Client: The target is an AP2/ERF domain-containing protein, or possibly one domain of it.

Target sequence: MYCSKGDGMSNKERYTYESYRNMLQRCYNENCEHYDRYGGRGITVCDDWKKSFNTFLKDMGKRPKNHSLDRVNVDLGYSKENCRWTTQSEQIRNRGKTKSKYSNFRGVSYDKAKNKWLAFICFDKKTKYLGRYTTELEAAEAYNLEALELGMSNYFLNTRF

Starting binder sequence: SRAEVYRRMLRLYLKGGKSLEYYAEGLADMFSEREMVSLLRKAKSPREREFVEAAITIKRRRQ

Consultant: Every structure and binding outcome here comes from computation, and none has been measured.

Client: What happens with methionine 30 to isoleucine?

Consultant: Met30, in the binder's second helix, rests against the target's Glu141, Asn144 and Phe161. The variant is predicted to bind far more weakly, with no reliable bound arrangement. Isoleucine is also hydrophobic, but it branches near the backbone and probably cannot copy methionine's flexible reach.

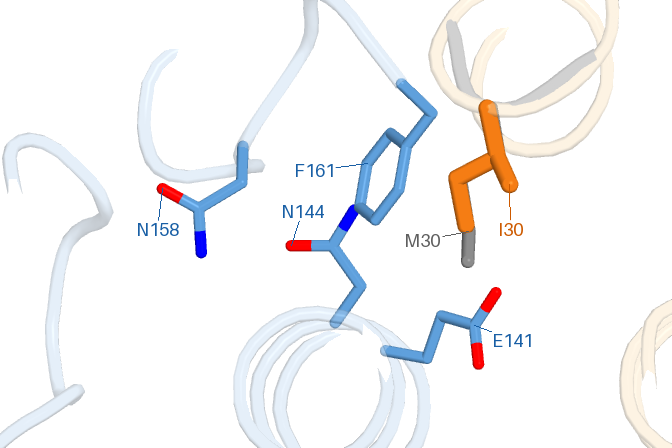
Methionine 30 to isoleucine, with the old side chain in gray, the new in orange, and target Glu141, Asn144 and Phe161 in blue. The close-ups each come from a single predicted structure, whose polar contacts are dashed; the text goes by what most predictions agree on, which may be fewer bonds.

Client: And methionine 9 to valine with methionine 30 to lysine?

Consultant: Met9, in the first helix, only grazes target Leu145 and Leu148, while Met30 lies against Phe161 and its neighbors. Expected affinity falls sharply, and the binder finds no convincing placement. Burying lysine's charge beside an aromatic ring may be costly, though the valine could contribute.

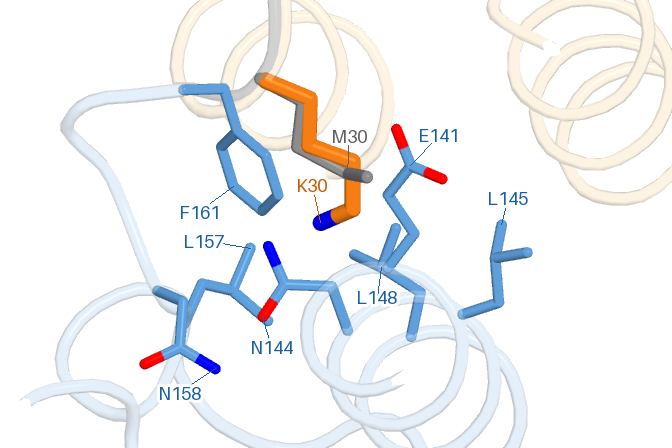
Methionine 30 to lysine, near target Glu141, Asn144 and Phe161.

Client: Suppose methionine 30 to lysine comes with aspartate 29 to asparagine?

Consultant: Asp29 touches target Thr159, next to the patch Met30 covers. This pair is predicted to bind much more weakly, without a dependable complex. Lysine is common to both weakened pairs, making it the likelier cause.

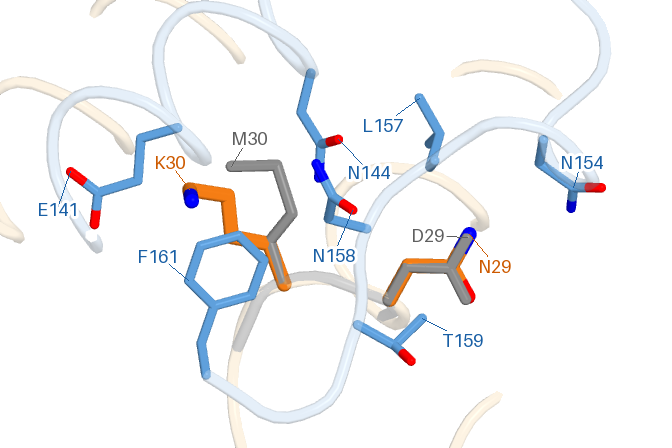
Aspartate 29 to asparagine and methionine 30 to lysine, near target Asn154, Thr159 and Phe161.

Client: What about tyrosine 6 to leucine and leucine 12 to lysine?

Consultant: Both are in the first helix, where Tyr6 makes no lasting target contact and Leu12 leans on target Glu149. Together they are expected to reduce affinity greatly, leaving the binding position uncertain. Lysine could pair with glutamate, but may suit the nearby target leucines poorly. Losing Tyr6 might also disturb the binder's fold.

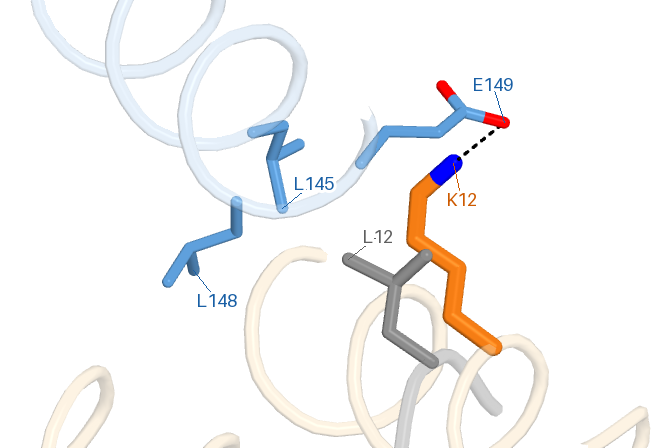
Leucine 12 to lysine, beside target Leu145, Leu148 and Glu149.

Client: How about leucine 12 to glutamine with tyrosine 22 to arginine?

Consultant: Leu12 meets target Glu149. Tyr22, in the second helix, covers target Leu148, Gly151 and Met152 and hydrogen-bonds to the Met152 backbone. Far weaker binding is predicted, with no trustworthy arrangement. Both replacements add polarity, which probably undermines packing on this partly hydrophobic surface.

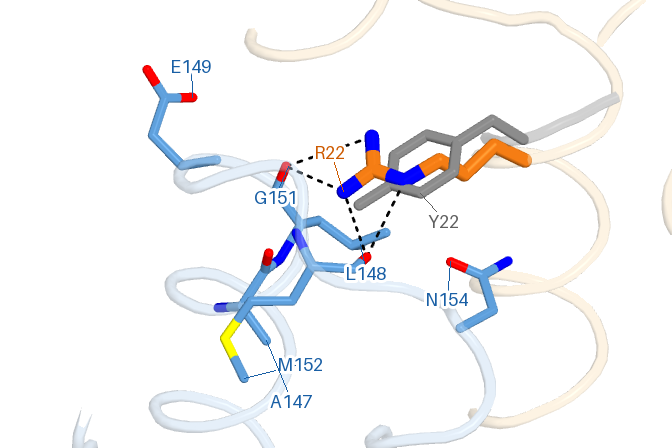
Tyrosine 22 to arginine, near target Leu148, Gly151 and Met152.

Client: What of methionine 9 to valine plus methionine 30 to glutamine?

Consultant: Met9 brushes the target's leucines, and Met30 reaches its Phe161. The pair is expected to reduce affinity severely, and no clear complex emerges. Glutamine has roughly methionine's length, so its polar tip may be the trouble, but the valine's effect cannot be separated.

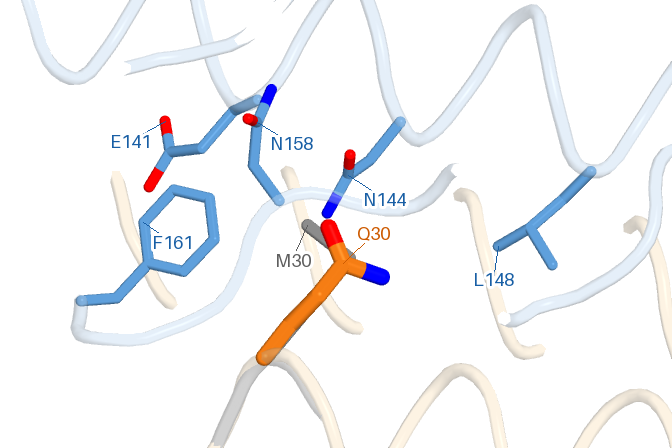
Methionine 30 to glutamine, near target Glu141, Asn144 and Phe161.

Client: And valine 5 to tyrosine alone?

Consultant: Val5, in the first helix, sits against target Glu141. The variant is predicted to bind more weakly. Tyrosine keeps that contact and adds target Leu145, but binder Leu12, Tyr22 and Met30 lose touch with target Glu149, Met152 and Phe161, respectively. Binder Arg2 also approaches the like-charged target Arg160. The bulky ring seems to shift the whole binder.

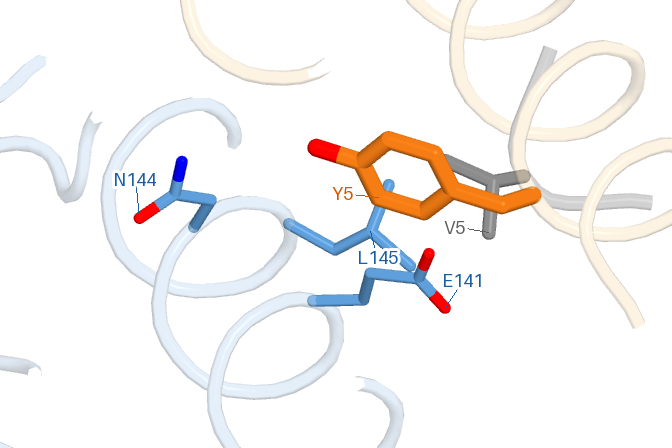
Valine 5 to tyrosine, beside target Glu141, Asn144 and Leu145.

Client: What follows from arginine 2 to tryptophan and tyrosine 22 to methionine?

Consultant: Arg2, early in the first helix, forms a salt bridge with target Glu141, and Tyr22 bonds to the target's Met152 backbone. Predicted binding is much weaker, with no settled position. Tryptophan has no charge and methionine no hydroxyl, so either loss could matter.

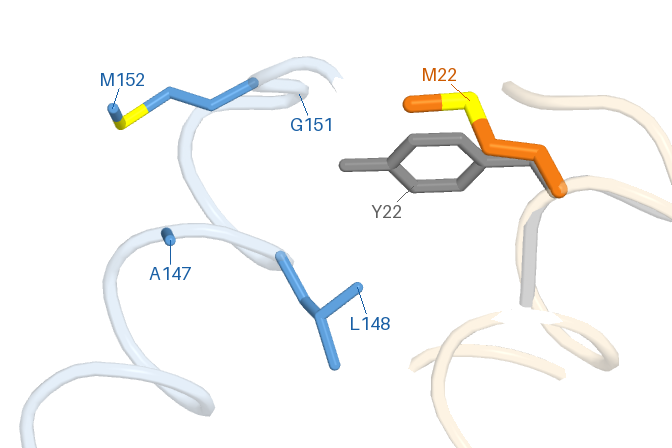
Tyrosine 22 to methionine, near target Leu148, Gly151 and Met152.

Client: And leucine 12 to phenylalanine with glutamate 25 to leucine?

Consultant: Leu12 touches target Glu149, while Glu25, in the second helix, hydrogen-bonds to target Asn154. Expected affinity is about unchanged, so the starting design remains the running best. Phe12 spreads onto target Leu145 and Leu148 as well, and Leu25 touches Asn154 without bonding. Extra packing may offset the lost hydrogen bond.

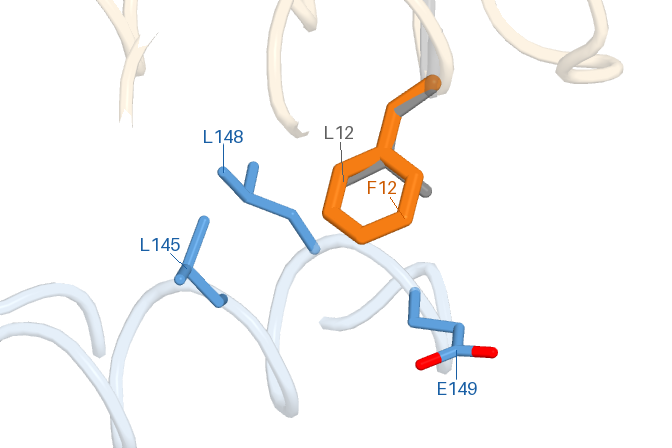
Leucine 12 to phenylalanine, beside target Leu145, Leu148 and Glu149.

Client: What about valine 5 to isoleucine and tyrosine 22 to lysine?

Consultant: Val5 contacts target Glu141, and Tyr22 lies over target Leu148, Gly151 and Met152. This variant is predicted to bind far more weakly and lacks a credible placement. Isoleucine adds little bulk, so I suspect the lost ring, although the two are not separated.

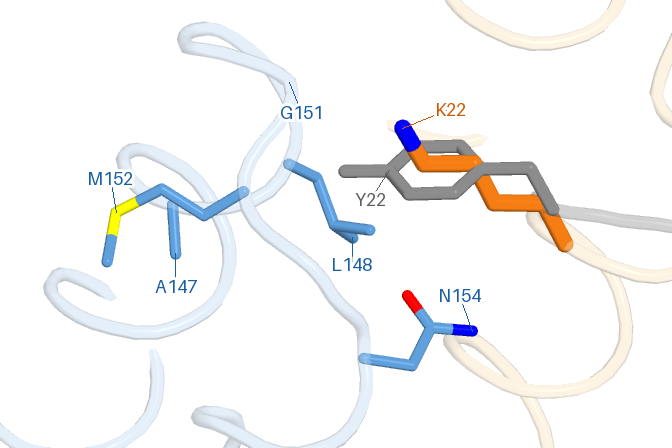
Tyrosine 22 to lysine, near target Leu148, Gly151 and Met152.

Client: What does tyrosine 22 to valine do alone?

Consultant: It replaces the ring covering that same target patch. This is expected to reduce affinity drastically, with no reliable complex. Tyr22 itself therefore matters, probably by combining a broad face with a hydrogen bond, which none of its substitutes reproduces.

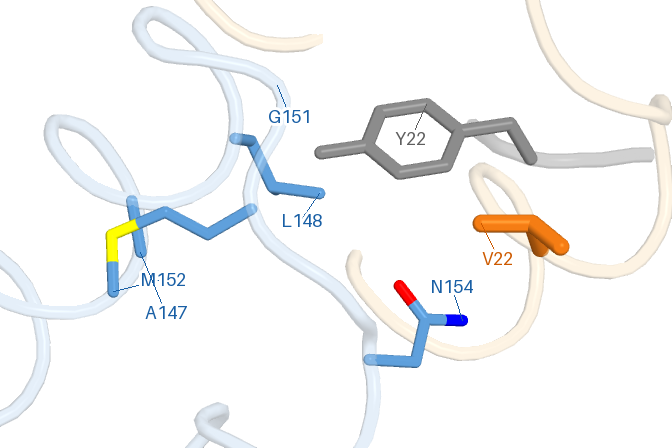
Tyrosine 22 to valine, near target Leu148, Gly151 and Met152.

Client: And glycine 26 to leucine?

Consultant: Gly26, in the second helix, just skims target Leu148 and Leu157. Much weaker binding is predicted, and the binder's position becomes uncertain. The helix probably passes too close to the target to fit a leucine.

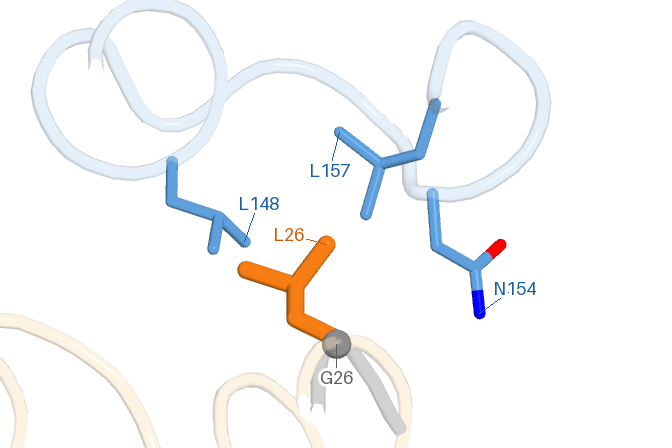
Glycine 26 to leucine, near target Leu148, Asn154 and Leu157.

Client: How does aspartate 29 to asparagine fare by itself?

Consultant: Asp29 rests on target Thr159. The replacement is expected to enhance affinity, and it enters the running best. Asn29 keeps that contact and hydrogen-bonds to target Asn154. The binder's Gly26 backbone also bonds to Asn154 as Glu25 gives up its bond, and Tyr22 gains one to the target's Leu148 backbone. A neutral side chain may settle against this loop more easily than a charged one.

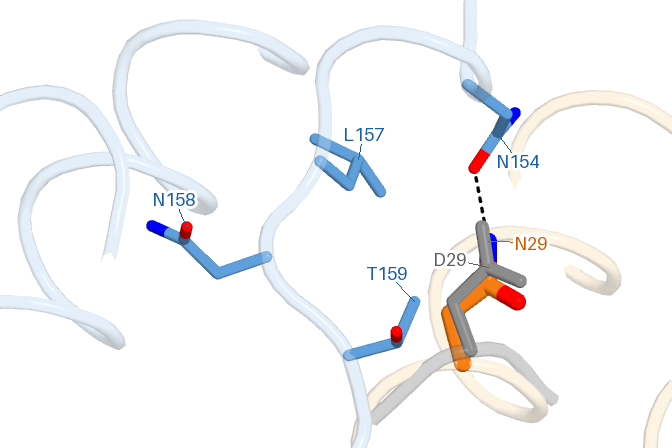
Aspartate 29 to asparagine, beside target Asn154 and Thr159.

Client: From there, what about methionine 9 to phenylalanine and methionine 30 to glycine?

Consultant: Met9 now touches target Leu145, and Met30 still meets target Glu141, Asn144 and Phe161. Against the running best, predicted affinity drops steeply, with no convincing arrangement. Glycine would empty the Met30 site and may loosen the helix, while phenylalanine might crowd the interface.

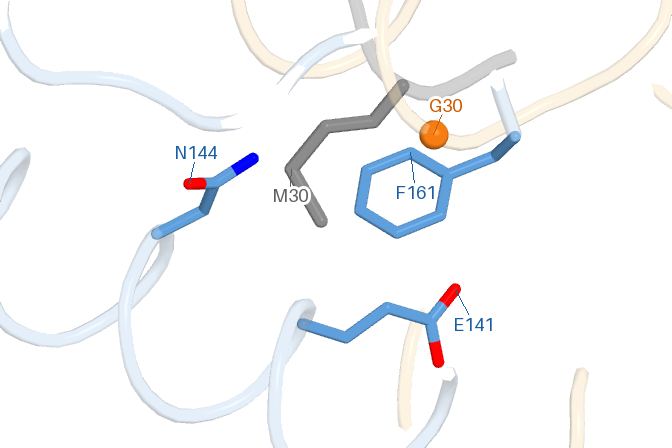
Methionine 30 to glycine, near target Glu141, Asn144 and Phe161.

Client: And glutamate 25 to glutamine with methionine 30 to phenylalanine?

Consultant: Glu25 lies against target Asn154, and Met30 holds its usual patch. The variant is predicted to bind more weakly. Gln25 hydrogen-bonds to Asn154, and Phe30 reaches target Leu137, Ala140, Asn158 and Thr159 but misses Phe161. Binder Arg8 loses salt bridges to target Glu146 and Glu149. The rigid ring may reseat the binder, though glutamine's share is unknown.

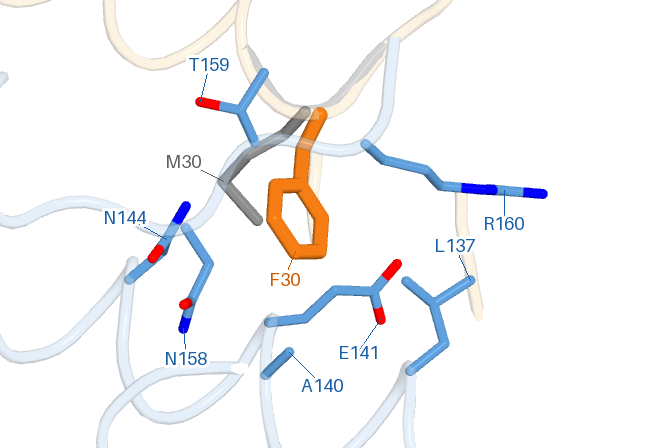
Methionine 30 to phenylalanine, among target Leu137, Ala140, Glu141, Asn144 and Thr159.

Client: What about leucine 12 to methionine and glycine 26 to alanine?

Consultant: Leu12 contacts target Glu149, and the Gly26 backbone bonds to target Asn154. Tighter binding is predicted, and both replacements join Asn29 in the running best. Met12 spans target Leu145, Leu148 and Glu149, while Ala26 keeps the backbone bond and touches Leu148, as does binder Met9. Better packing around Leu148 seems to outweigh losing the Arg8 bridge to target Glu146 and the Tyr22 bond to Leu148. Alanine also favors helices, but neither replacement can take sole credit.

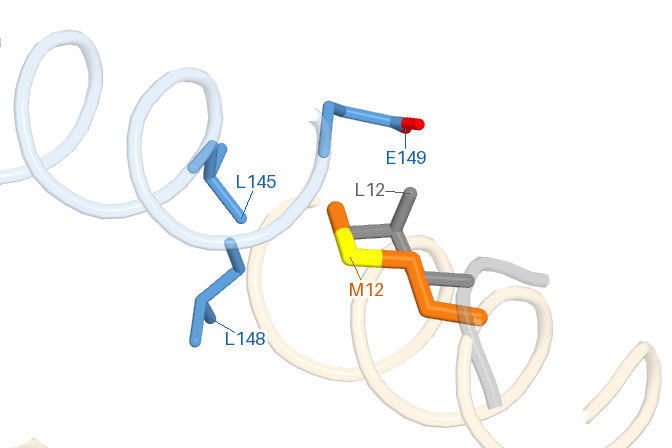
Leucine 12 to methionine, beside target Leu145, Leu148 and Glu149.

Client: And methionine 12 to leucine with asparagine 29 to leucine?

Consultant: Met12 covers the target's Leu145, Leu148 and Glu149, and Asn29 bonds to its Asn154 and touches Thr159. Expected affinity stays much the same, so the running best stands. Leu12 misses Leu145, and Leu29 keeps only Thr159. Binder Ala26 also loses its bond to Asn154, but Glu25 regains one, perhaps compensating. The earlier gain at position 29 may thus owe more to removing charge than to a particular bond.

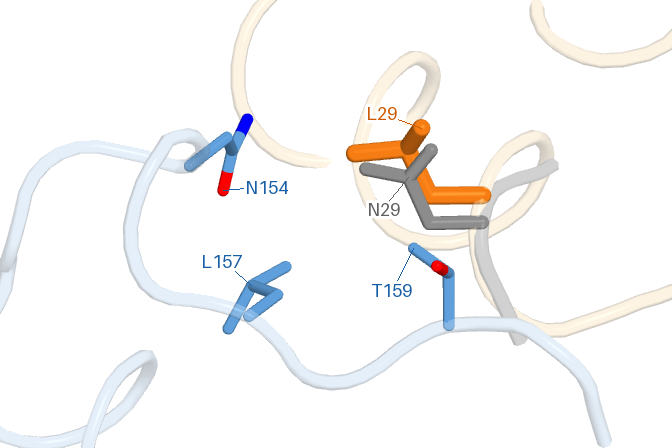
Asparagine 29 to leucine, near target Asn154, Leu157 and Thr159.

Client: What happens with alanine 26 to leucine?

Consultant: Ala26 nestles against target Leu148, with its backbone bonded to target Asn154. The replacement is expected to reduce affinity greatly, leaving no dependable placement. The gap apparently fits a methyl group but not a leucine.

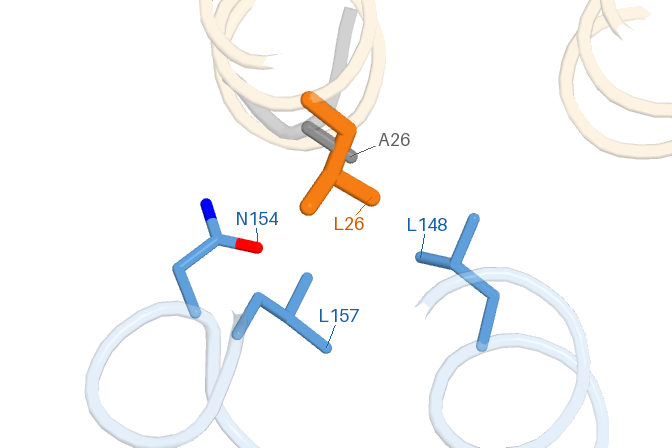
Alanine 26 to leucine, near target Leu148, Asn154 and Leu157.

Client: And methionine 12 to glutamine with methionine 30 to serine?

Consultant: Met12 lies across the target's leucines, and Met30 reaches its Phe161. The pair is predicted to bind far more weakly, without a clear bound position. Both replacements put polar groups where hydrophobic ones sat, so either could be responsible.

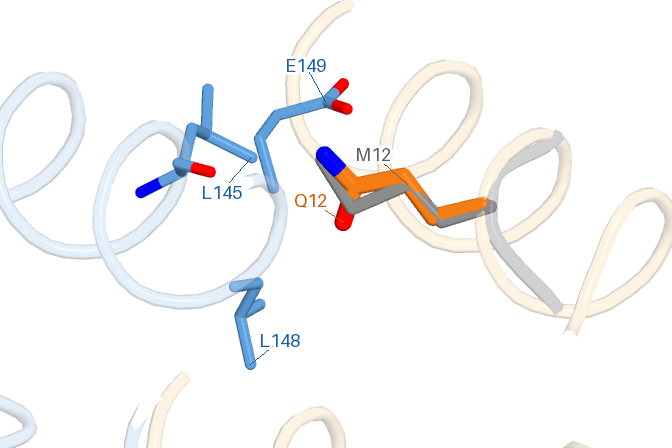
Methionine 12 to glutamine, near target Leu145, Leu148 and Glu149.

Client: Which design comes out best overall?

Consultant: The one carrying leucine 12 to methionine, glycine 26 to alanine and aspartate 29 to asparagine. It is predicted to bind far more tightly than the start, with a confidently modelled interface.

Final sequence: SRAEVYRRMLRMYLKGGKSLEYYAEALANMFSEREMVSLLRKAKSPREREFVEAAITIKRRRQ

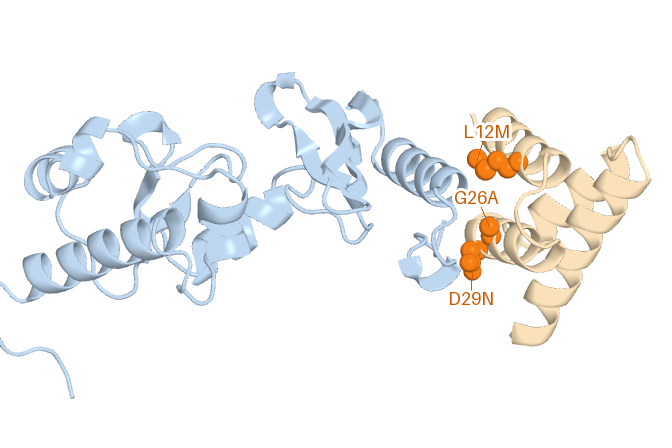
The final complex, with the target in pale blue, the binder in pale orange and the side chains that differ from the start as orange spheres.

Client: So what does this target want from a binder?

Consultant: The predictions favor two anchors on the binder's second helix: Tyr22 over target Leu148, Gly151 and Met152, and flexible Met30 against target Glu141, Asn144 and Phe161. Every variant replacing either has lower predicted affinity, although most carry another replacement too.

Between the anchors, they favor a tiny residue such as alanine at 26 and an uncharged one at 29, by the target's Asn154 and Thr159. Position 25 appears more tolerant. On the first helix, they favor a hydrophobic side chain at 12, beside Met9, to cover target Leu145 and Leu148, and a compact one at 5. Binder Arg2 and Arg8 pair with target Glu141 and Glu149, though neither is tested alone.

The predictions argue against bulk at 5 or 26, isoleucine at 30 and losing the tyrosine at 22, and, less directly, against polar or charged side chains at 12 and 30.